Mutations in an antibody Fv modelled against an archaeal UspA domain

The target is a UspA domain-containing protein from Archaea: MKKVLVAVDGSEYSERAFEYSFEDAKKLNHKLKILSVVQSTAYGGEILERALKSRVKRAEEFTEKLKKKAEKEGVDVDSKIITGVNVSTEIAKFAEENDYDLIVMGSRGKTELGTIHLGSVSEGVVRRAHCSVLIVR

The starting Fv has a heavy chain (HC) and a light chain (LC), each numbered sequentially: VH: EVHLVESGGALVKPGGSLKLSCAASGFTISKYSMSWVRQTPDKRLEWVATISRKESRIYYPDSVKGQFTISRDNAKNTLYLQMSSLKSEDTAMYYCSIGERRTMAYWGQGTSVTVSS VL: DVLMTQTPLSLPVSLGDQASISCKSSQSPGNVIIVALREWYLQKPGQSPKLLVYKVALRASGVPDRFSGSGSGTDFTLKISRVEAEDLGTYYCFQHFALSSAFGGGTKLEIK

Predicted starting complex, target first:
């Protein structure tokens, strides 16, 4: 059974990536996990910690919304929220440590990877990943 | 300083079985995916099997699925390939390989398997 | 399984020439972009294959900058800007995709 990690940040692009992965999981019986990495700082004070907690709570809300959408259609989807200074590093590390076969992400911006337009996070994941990365437009 | 040494290649009759080993030295295999690749007499390369560092993911092409079994023993720093129901088309030089992020950065010298009547 | 079509099968060159080797996979994922693990290997006579390029365009350690990889969609290419004698041998493309992987058929780079 293929293990698929979909990285989401609450944006329209990441939601399209989830929807693609979810439809694939329905058809092909994939094991799907939603990952949200909330960016933190290496150095922080009380104000930055409250801002981080607020962003984590927001991530819990949008990942839970996506999980419920999948459950309504009979697809069991797991989720995980982690914090980290470098978002792309954390996504790639999580995928490798847990032996995922595929990382799925949304498309956001420009890159130097040929004709592909990637945001900075997705470019970083592509450069670091141990497995294939699927970019949904 | 990375050394991979395959062994166990032999002349085998059709229908026979054979177990190949790949001993690693100069490093520990526990953090790497490992693969078997064979080269047929016509020089084509064929990927045969891949196993993840923790054995949680094992991959085969359809051509050998159900016929070959890849395994690893991280404590012995060794990779294995169990082959059964061997056919003449399984005649090849068998290489093991290792690399970060499922690459095949380092290859052994190979062990020869011949399946012939 | 994925079918990899590699061209040309034989590429005769003079030293100092540019060389280009092409690989095409049978898999074409419509409205999505796969940034697959795509690799190039060189096998010199009497030796095991060696990794040249991974992740489409990243050179392996010790590989000269005259080697460059590129590609998009189902197609990817290895270019050698100035062929040297040490570059002669058989080149193989390789593509990882999820649970299926395949080599191309090989390209023999040789002196004409």
């Amino acid at each position: 059974m293929k293990k698929v990690l979909v990285a989401v940040d609450g944006s329209e692009y990441s939601e399209r990536a989830f929807e693609y992965s979810f439809e694939d999981a329905k058809k092909l019986n994939h094991k799907l996990k939603i990952l949200s990495v909330v960016q933190s700082t290496a150095y922080g004070g009380e104000i930055l910690e409250r801002a981080l907690k607020s962003r984590v709570k927001r991530a819990e809300e949008f990942t839970e919304k996506l999980k419920k959408k999948a459950e309504k259609e009979g697809v069991d989807v797991d989720s995980k929220i982690i914090t980290g200074v470098n978002v792309s590093t954390e996504i790639a590390k999580f995928a490798e440590e847990n032996d995922y076969d595929l990382i799925v992400m949304g498309s956001r911006g420009k890159t130097e990877l040929g004709t592909i337009h990637l945001g900075s996070v997705s470019e970083g994941v592509v450069r670091r990943a141990h497995c294939s990365v699927l970019i949904v437009r | 300083e990375v050394h991979l040494v395959e062994s166990g290649g032999a002349l085998v009759k059709p229908g026979g079985s054979l177990k190949l080993s790949c001993a690693a030295s100069g490093f520990t295999i526990s953090k790497y995916s490992m693969s078997w690749v064979r080269q047929t007499p016509d020089k084509r390369l064929e990927w045969v099997a891949t196993i993840s560092r923790k054995e949680s993911r094992i991959y085969y092409p359809d051509s050998v699925k159900g016929q070959f079994t890849i395994s690893r023993d991280n404590a012995k720093n060794t990779l294995y390939l169990q082959m059964s129901s061997l056919k003449s088309e399984d005649t090849a030089m068998y290489y093991c390989s290792i690399g970060e992020r499922r690459t095949m950065a380092y290859w052994g010298q190979g062990t020869s398997v011949t399946v012939s009547s | 399984d994925v079918l990899m079509t590699q061209t040309p099968l034989s590429l005769p060159v003079s030293l100092g020439d540019q060389a280009s080797i092409s690989c095409k996979s049978s898999q074409s994922p419509g409205n999505v972009i796969i940034v697959a693990l795509r690799e190039w290997y060189l096998q010199k006579p009497g030796q095991s294959p060696k990794l040249l390029v991974y992740k489409v365009a990243l050179r392996a350690s010790g590989v000269p900058d005259r080697f460059s990889g590129s590609g998009s969609g189902t197609d990817f290419t290895l270019k050698i800007s100035r062929v040297e004698a040490e570059d002669l041998g058989t080149y193989y493309c390789f593509q990882h995709f999820a649970l299926s992987s395949a080599f191309g058929g090989g390209t023999k780079l040789e002196i004409k």

All structures and effects described here are model predictions, unverified by experiment.

The first candidate carries HC S56->G, LC I34->V and LC V35->I. In simulations of the complex, it is predicted to bind about as favorably as the starting design, which remains the reference. Glycine gives up the CDR-H2 hydrogen bond to target D99, while HC R102 gains a salt bridge there, possibly compensating. In CDR-L1, both replacements stay aliphatic and retain their packing against target L134 and V126, respectively.

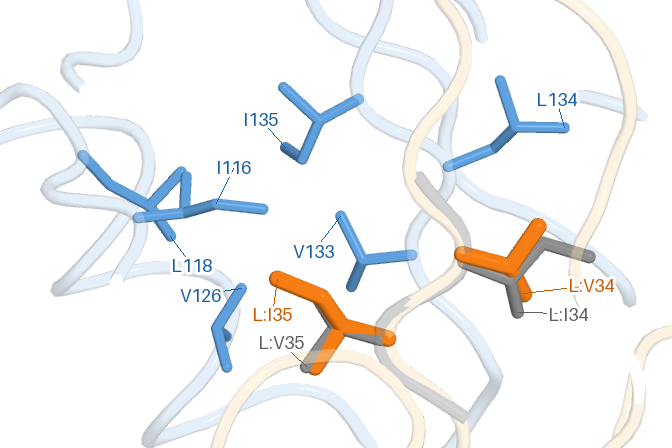
LC V35->I and I34->V near target V126, V133 and L134, with old side chains gray, new ones orange and target residues blue. Only one of the repeated predictions is pictured each time, with dashes for its possible hydrogen bonds; the text follows the consensus of the predictions, so the two can differ.

For HC S52->K, K54->L, E100->V and R102->N together, the predicted result is a large gain in binding, and this candidate becomes the reference. In CDR-H2, where serine only grazed target D99, HC K52 forms salt bridges with D99 and D101. HC L54 replaces a scarcely engaged lysine, lying against target N98 and D99 and hydrogen-bonding to D99 through its own backbone. In CDR-H3, HC N102 turns a marginal contact into a hydrogen bond with the target H130 backbone, whereas position 100 makes no persistent contact before or after. Closer engagement of the acidic loop is a plausible explanation, although no single mutation can be credited.

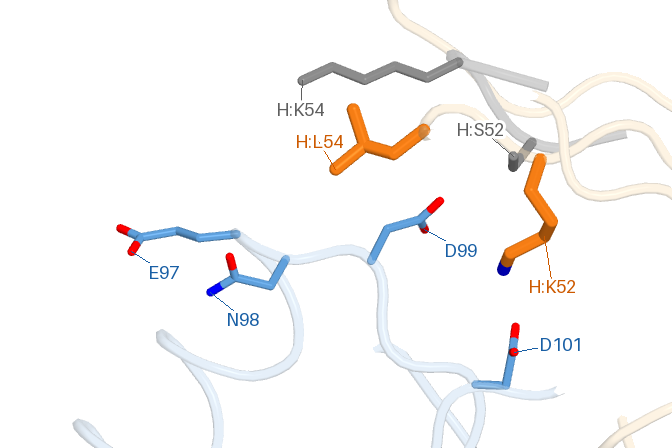
HC K54->L and S52->K beside target N98, D99 and D101, with the old binder superimposed on the new pose.

With HC R101->Y, predicted affinity declines from that of the reference. The CDR-H3 arginine forms a salt bridge with target E96 and a hydrogen bond to the R128 backbone. Tyrosine loses both and rests against target A129 and H130 instead. Either the lost polar contacts or the accommodation of a rigid ring could be responsible.

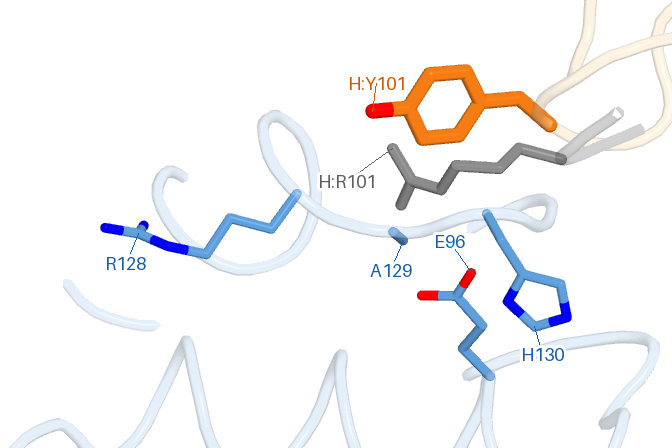
HC R101->Y among target E96, R128, A129 and H130.

The computed consequence of LC L99->G is strengthened binding, and the mutation is carried forward. The CDR-L3 leucine only brushes target K2, glycine makes no lasting contact, and a backbone hydrogen bond from LC H96 to target S132 disappears. These contacts do not explain the gain, although glycine may let the loop adopt a more comfortable conformation.

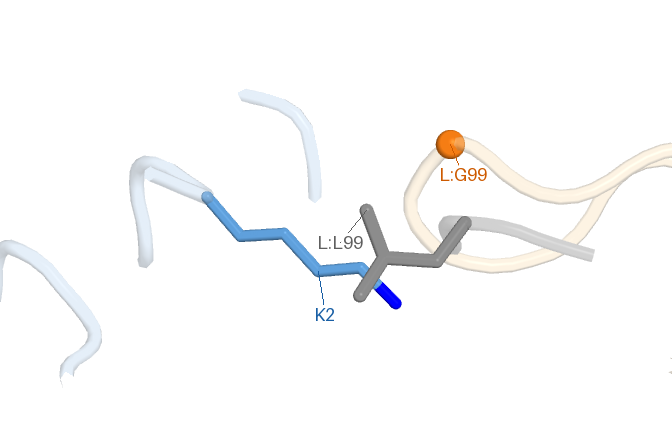
LC L99->G near target K2.

A candidate combining HC L54->R, R57->E and Y59->I with LC G30->D is predicted to bind less favorably than the reference. HC R54 gains a salt bridge to target D99, but sacrifices the leucine's packing and approaches the positive K3. Charge reversal at HC 57 yields a salt bridge with target K3, at the price of those with D99 and D101, and puts a carboxylate near D99. HC I59 still touches target K2 but cannot hydrogen-bond to D101, while LC 30 remains peripheral. The pattern suggests that pairing with the target's aspartates is worth more than pairing with its lysine.

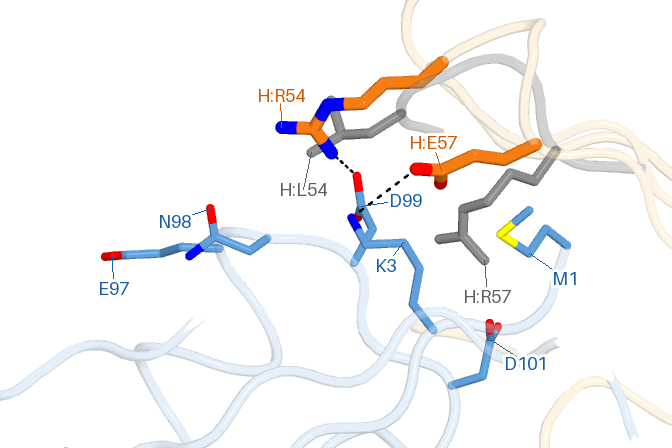
HC R57->E and L54->R near target K3, N98, D99 and D101.

When HC R101->G is combined with LC V32->T and I33->R, the modelled result is a large loss relative to the reference. Glycine abandons the contacts with target E96 and R128. In CDR-L1, the more polar threonine keeps target Y20 and L134 but loses V136. LC R33 retains the backbone hydrogen bond to target I135, yet no longer packs against I135 or R137. Disruption of nonpolar packing along this strand probably contributes, though the three effects cannot be separated.

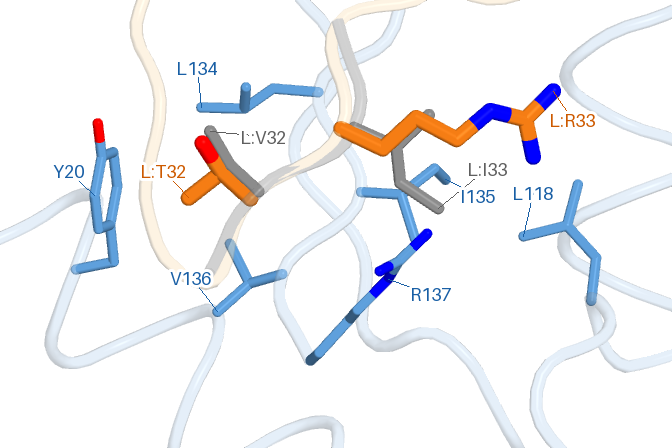
LC I33->R and V32->T beside target Y20, L134, I135, V136 and R137.

For LC V35->I alone, predicted affinity shows essentially no departure from the reference, which is retained. Both residues pack against target V126 and V133 and pair with the V133 backbone. The site apparently has room for the extra carbon without rewarding it.

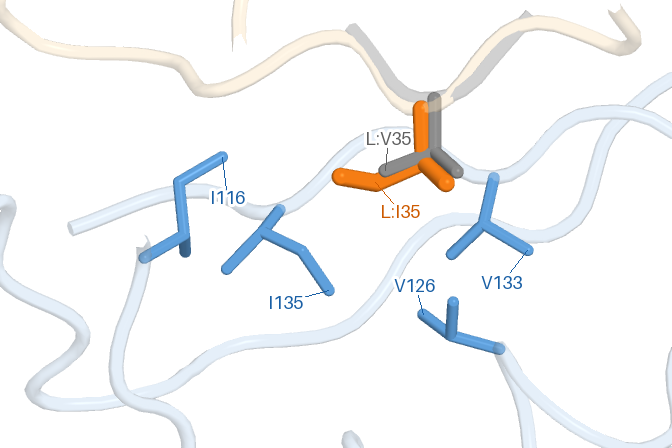
LC V35->I against target V126 and V133.

The expected consequence of HC L54->N is weakened binding. Asparagine holds neither the leucine's packing on target N98 and D99 nor its backbone hydrogen bond, and neighboring HC K52 and R53 also lose contacts with D99, although HC R53 gains a salt bridge. Since this mutation stands alone, it suggests that a nonpolar side chain here helps seat CDR-H2, even on a polar surface.

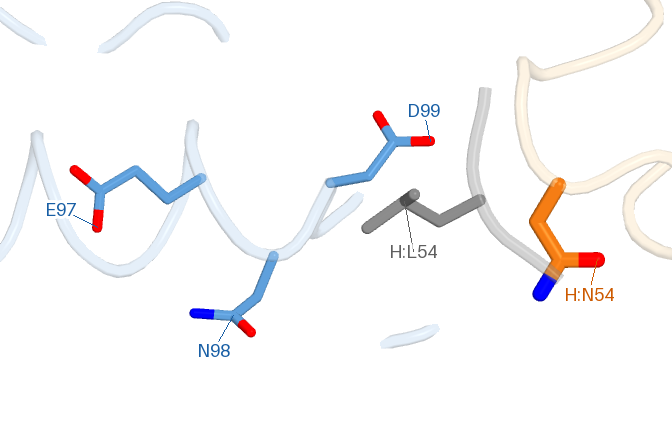
HC L54->N near target E97, N98 and D99.

In simulations, the candidate bearing HC G99->L, LC A36->P and LC H96->E is predicted to bind more favorably and becomes the reference. HC 99 in CDR-H3 has no stable target contact in either form, and LC 36 and 96 only skim target S132 before and after. The new packing arises elsewhere, between LC L37 and target H130 and between LC F97 and target L134, while HC R101 leaves H130. The benefit may therefore be indirect, perhaps through loop shape, which proline constrains.

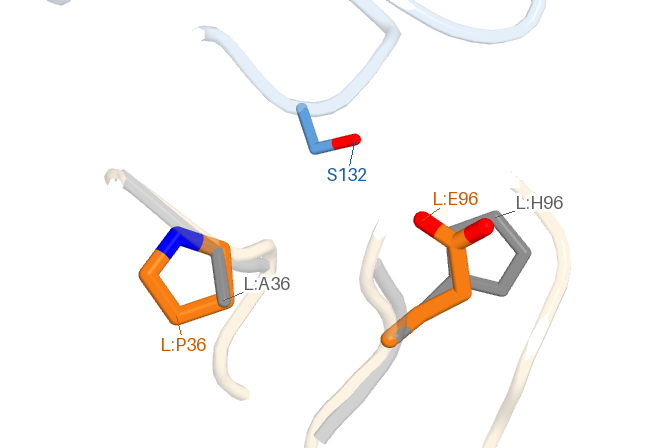
LC A36->P and H96->E near target S132.

For HC R101->T, the computed result is approximate parity, and the reference stands. Threonine settles against target H130 and, like tyrosine earlier, forfeits the E96 salt bridge and the hydrogen bond to R128. Those interactions thus appear dispensable in this background. The tyrosine penalty may instead reflect its bulk, though the reference has changed in between.

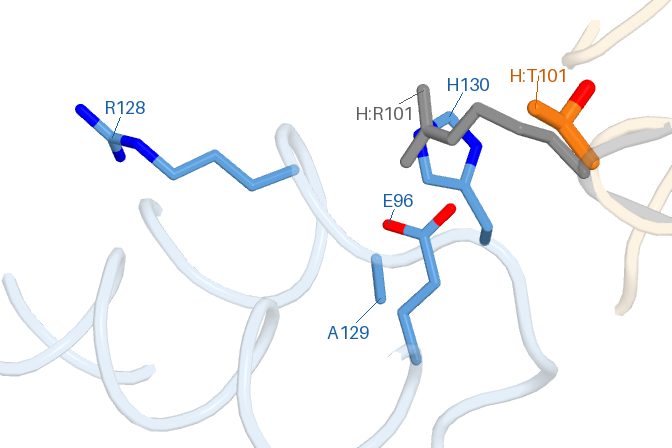
HC R101->T among target E96, R128, A129 and H130.

With HC Y59->Q, HC N102->T and LC K55->H, predicted affinity is about unchanged, so none is kept. Glutamine preserves the hydrogen bond to target D101 while losing the ring's packing, and threonine preserves that to the H130 backbone. In CDR-L2, lysine reaches the backbone of target V126, R127 and A129, whereas histidine reaches only A129. Other polar groups seem able to serve, perhaps aided by new contacts between HC R101 and target H130.

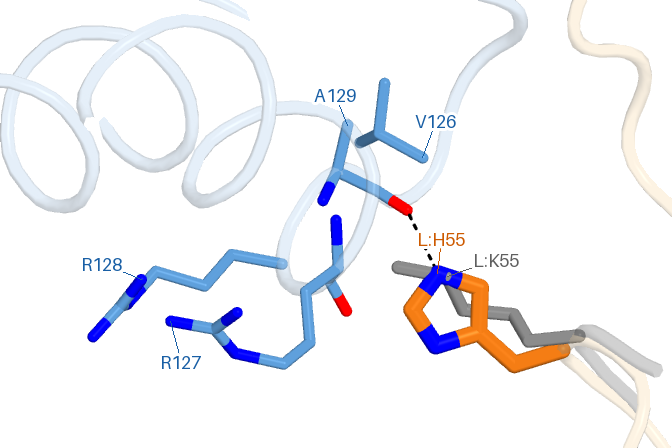
LC K55->H beside target V126, R127, R128 and A129.

The modelled consequence of HC S33->H, HC N102->T and LC I33->L is preserved binding, leaving the reference in place. The larger CDR-H1 histidine now packs on target D99, which loses its salt bridges to HC K52 and R57 but gains one to HC R53. Threonine again bonds to the target H130 backbone. Leucine loses contact with target R137 but, unlike arginine at this position, keeps both packing and backbone pairing with I135, which may be the more important contact.

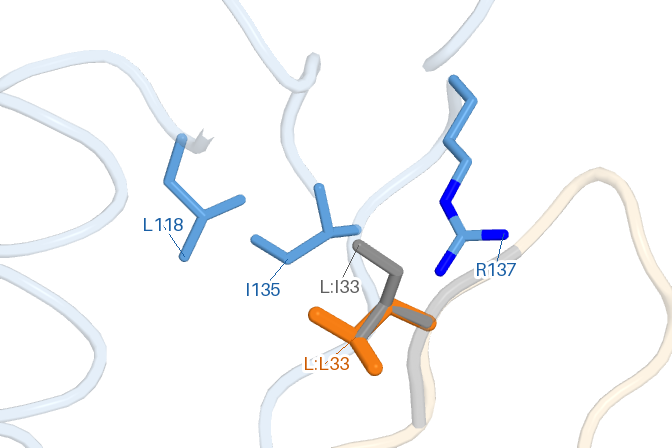
LC I33->L near target L118, I135 and R137.

The candidate with HC L54->I, LC V32->F and LC E96->D is expected to bind about as favorably as the reference and is not adopted. Isoleucine reproduces the leucine's contacts with target N98 and D99, supporting a preference for an aliphatic residue. Phenylalanine covers target Y20, L134 and V136 as valine does, so this patch appears tolerant of size. LC 96 stays at the fringe of target S132.

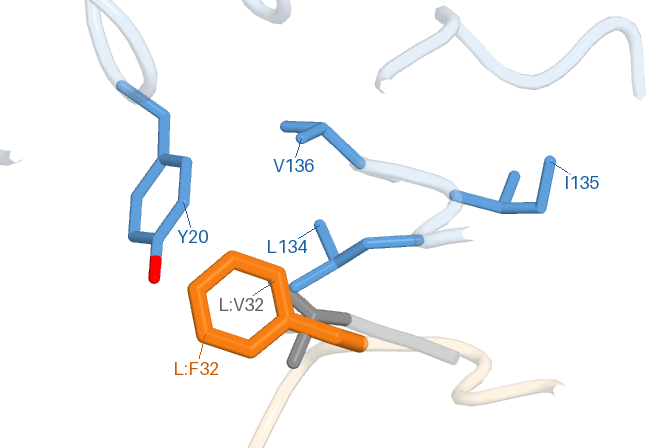
LC V32->F against target Y20, L134 and V136.

For HC R57->M with LC N31->Q and L37->S, the predicted result is a large loss of binding. Uncharged methionine surrenders the salt bridges to target D99 and D101 and the packing on K3, leaving a faint contact with M1. Serine is too small to replace the leucine's packing on target H130 and C131. Since glutamine maintains the backbone bond to target R137, the other two mutations are the likelier causes, in unknown proportion.

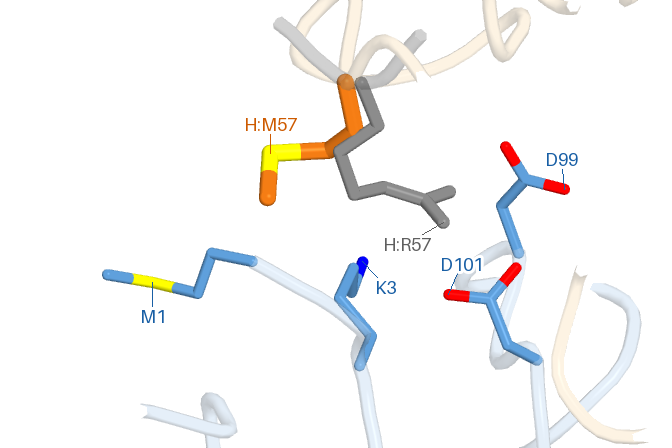
HC R57->M near target M1, K3, D99 and D101.

With HC K52->T, LC L37->I and LC K55->R, computed affinity stays close to that of the reference, which is kept. Threonine loses the salt bridges to target D99 and D101, but HC R53 forms one with D99 and may compensate. Isoleucine still packs on target C131, while HC N102 takes up packing on H130. Arginine fails to reproduce the lysine's hydrogen bonds to the target backbone. Neither lysine appears indispensable.

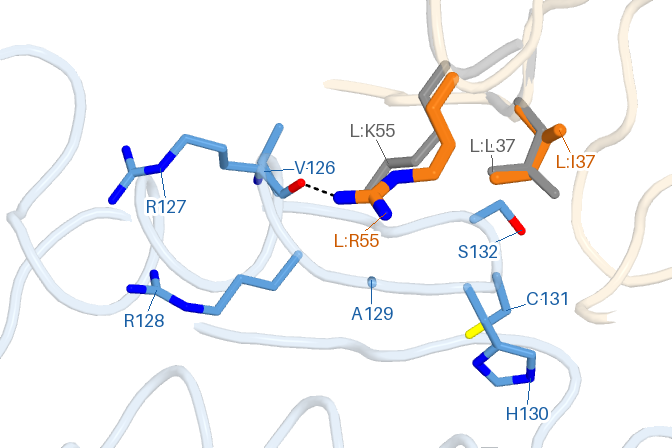
LC K55->R and L37->I along target V126 to S132.

The best design overall carries HC S52->K, K54->L, G99->L, E100->V and R102->N with LC A36->P, H96->E and L99->G. It has a confidently modelled interface and is predicted to bind far better than the starting design: VH: EVHLVESGGALVKPGGSLKLSCAASGFTISKYSMSWVRQTPDKRLEWVATIKRLESRIYYPDSVKGQFTISRDNAKNTLYLQMSSLKSEDTAMYYCSILVRNTMAYWGQGTSVTVSS VL: DVLMTQTPLSLPVSLGDQASISCKSSQSPGNVIIVPLREWYLQKPGQSPKLLVYKVALRASGVPDRFSGSGSGTDFTLKISRVEAEDLGTYYCFQEFAGSSAFGGGTKLEIK

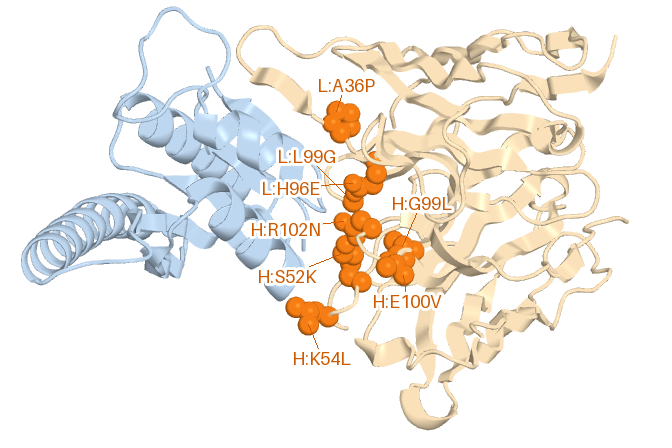
The final complex, with the target pale blue, the binder pale orange and side chains that differ from the start as orange spheres.

The predictions favor a binder that engages two kinds of surface. At the target's acidic loop, they favor positive charge facing D99 and D101, particularly arginine at HC 57, with leucine or isoleucine at HC 54 and hydrogen-bonding side chains at HC 59 and, toward H130, HC 102. Along the target strand from V133 to V136, they favor CDR-L1 backbone pairing supported by nonpolar residues at LC 32, 33 and 35, with a branched aliphatic residue at LC 37 against C131. Glycine is preferred to leucine at LC 99, whereas HC 52, HC 101 and LC 55 allow some latitude. Asparagine at HC 54 and tyrosine at HC 101 are best avoided. On the weaker evidence of combined mutations, so are removing the positive charge at HC 57 and placing polar or charged residues at the nonpolar CDR-L1 positions.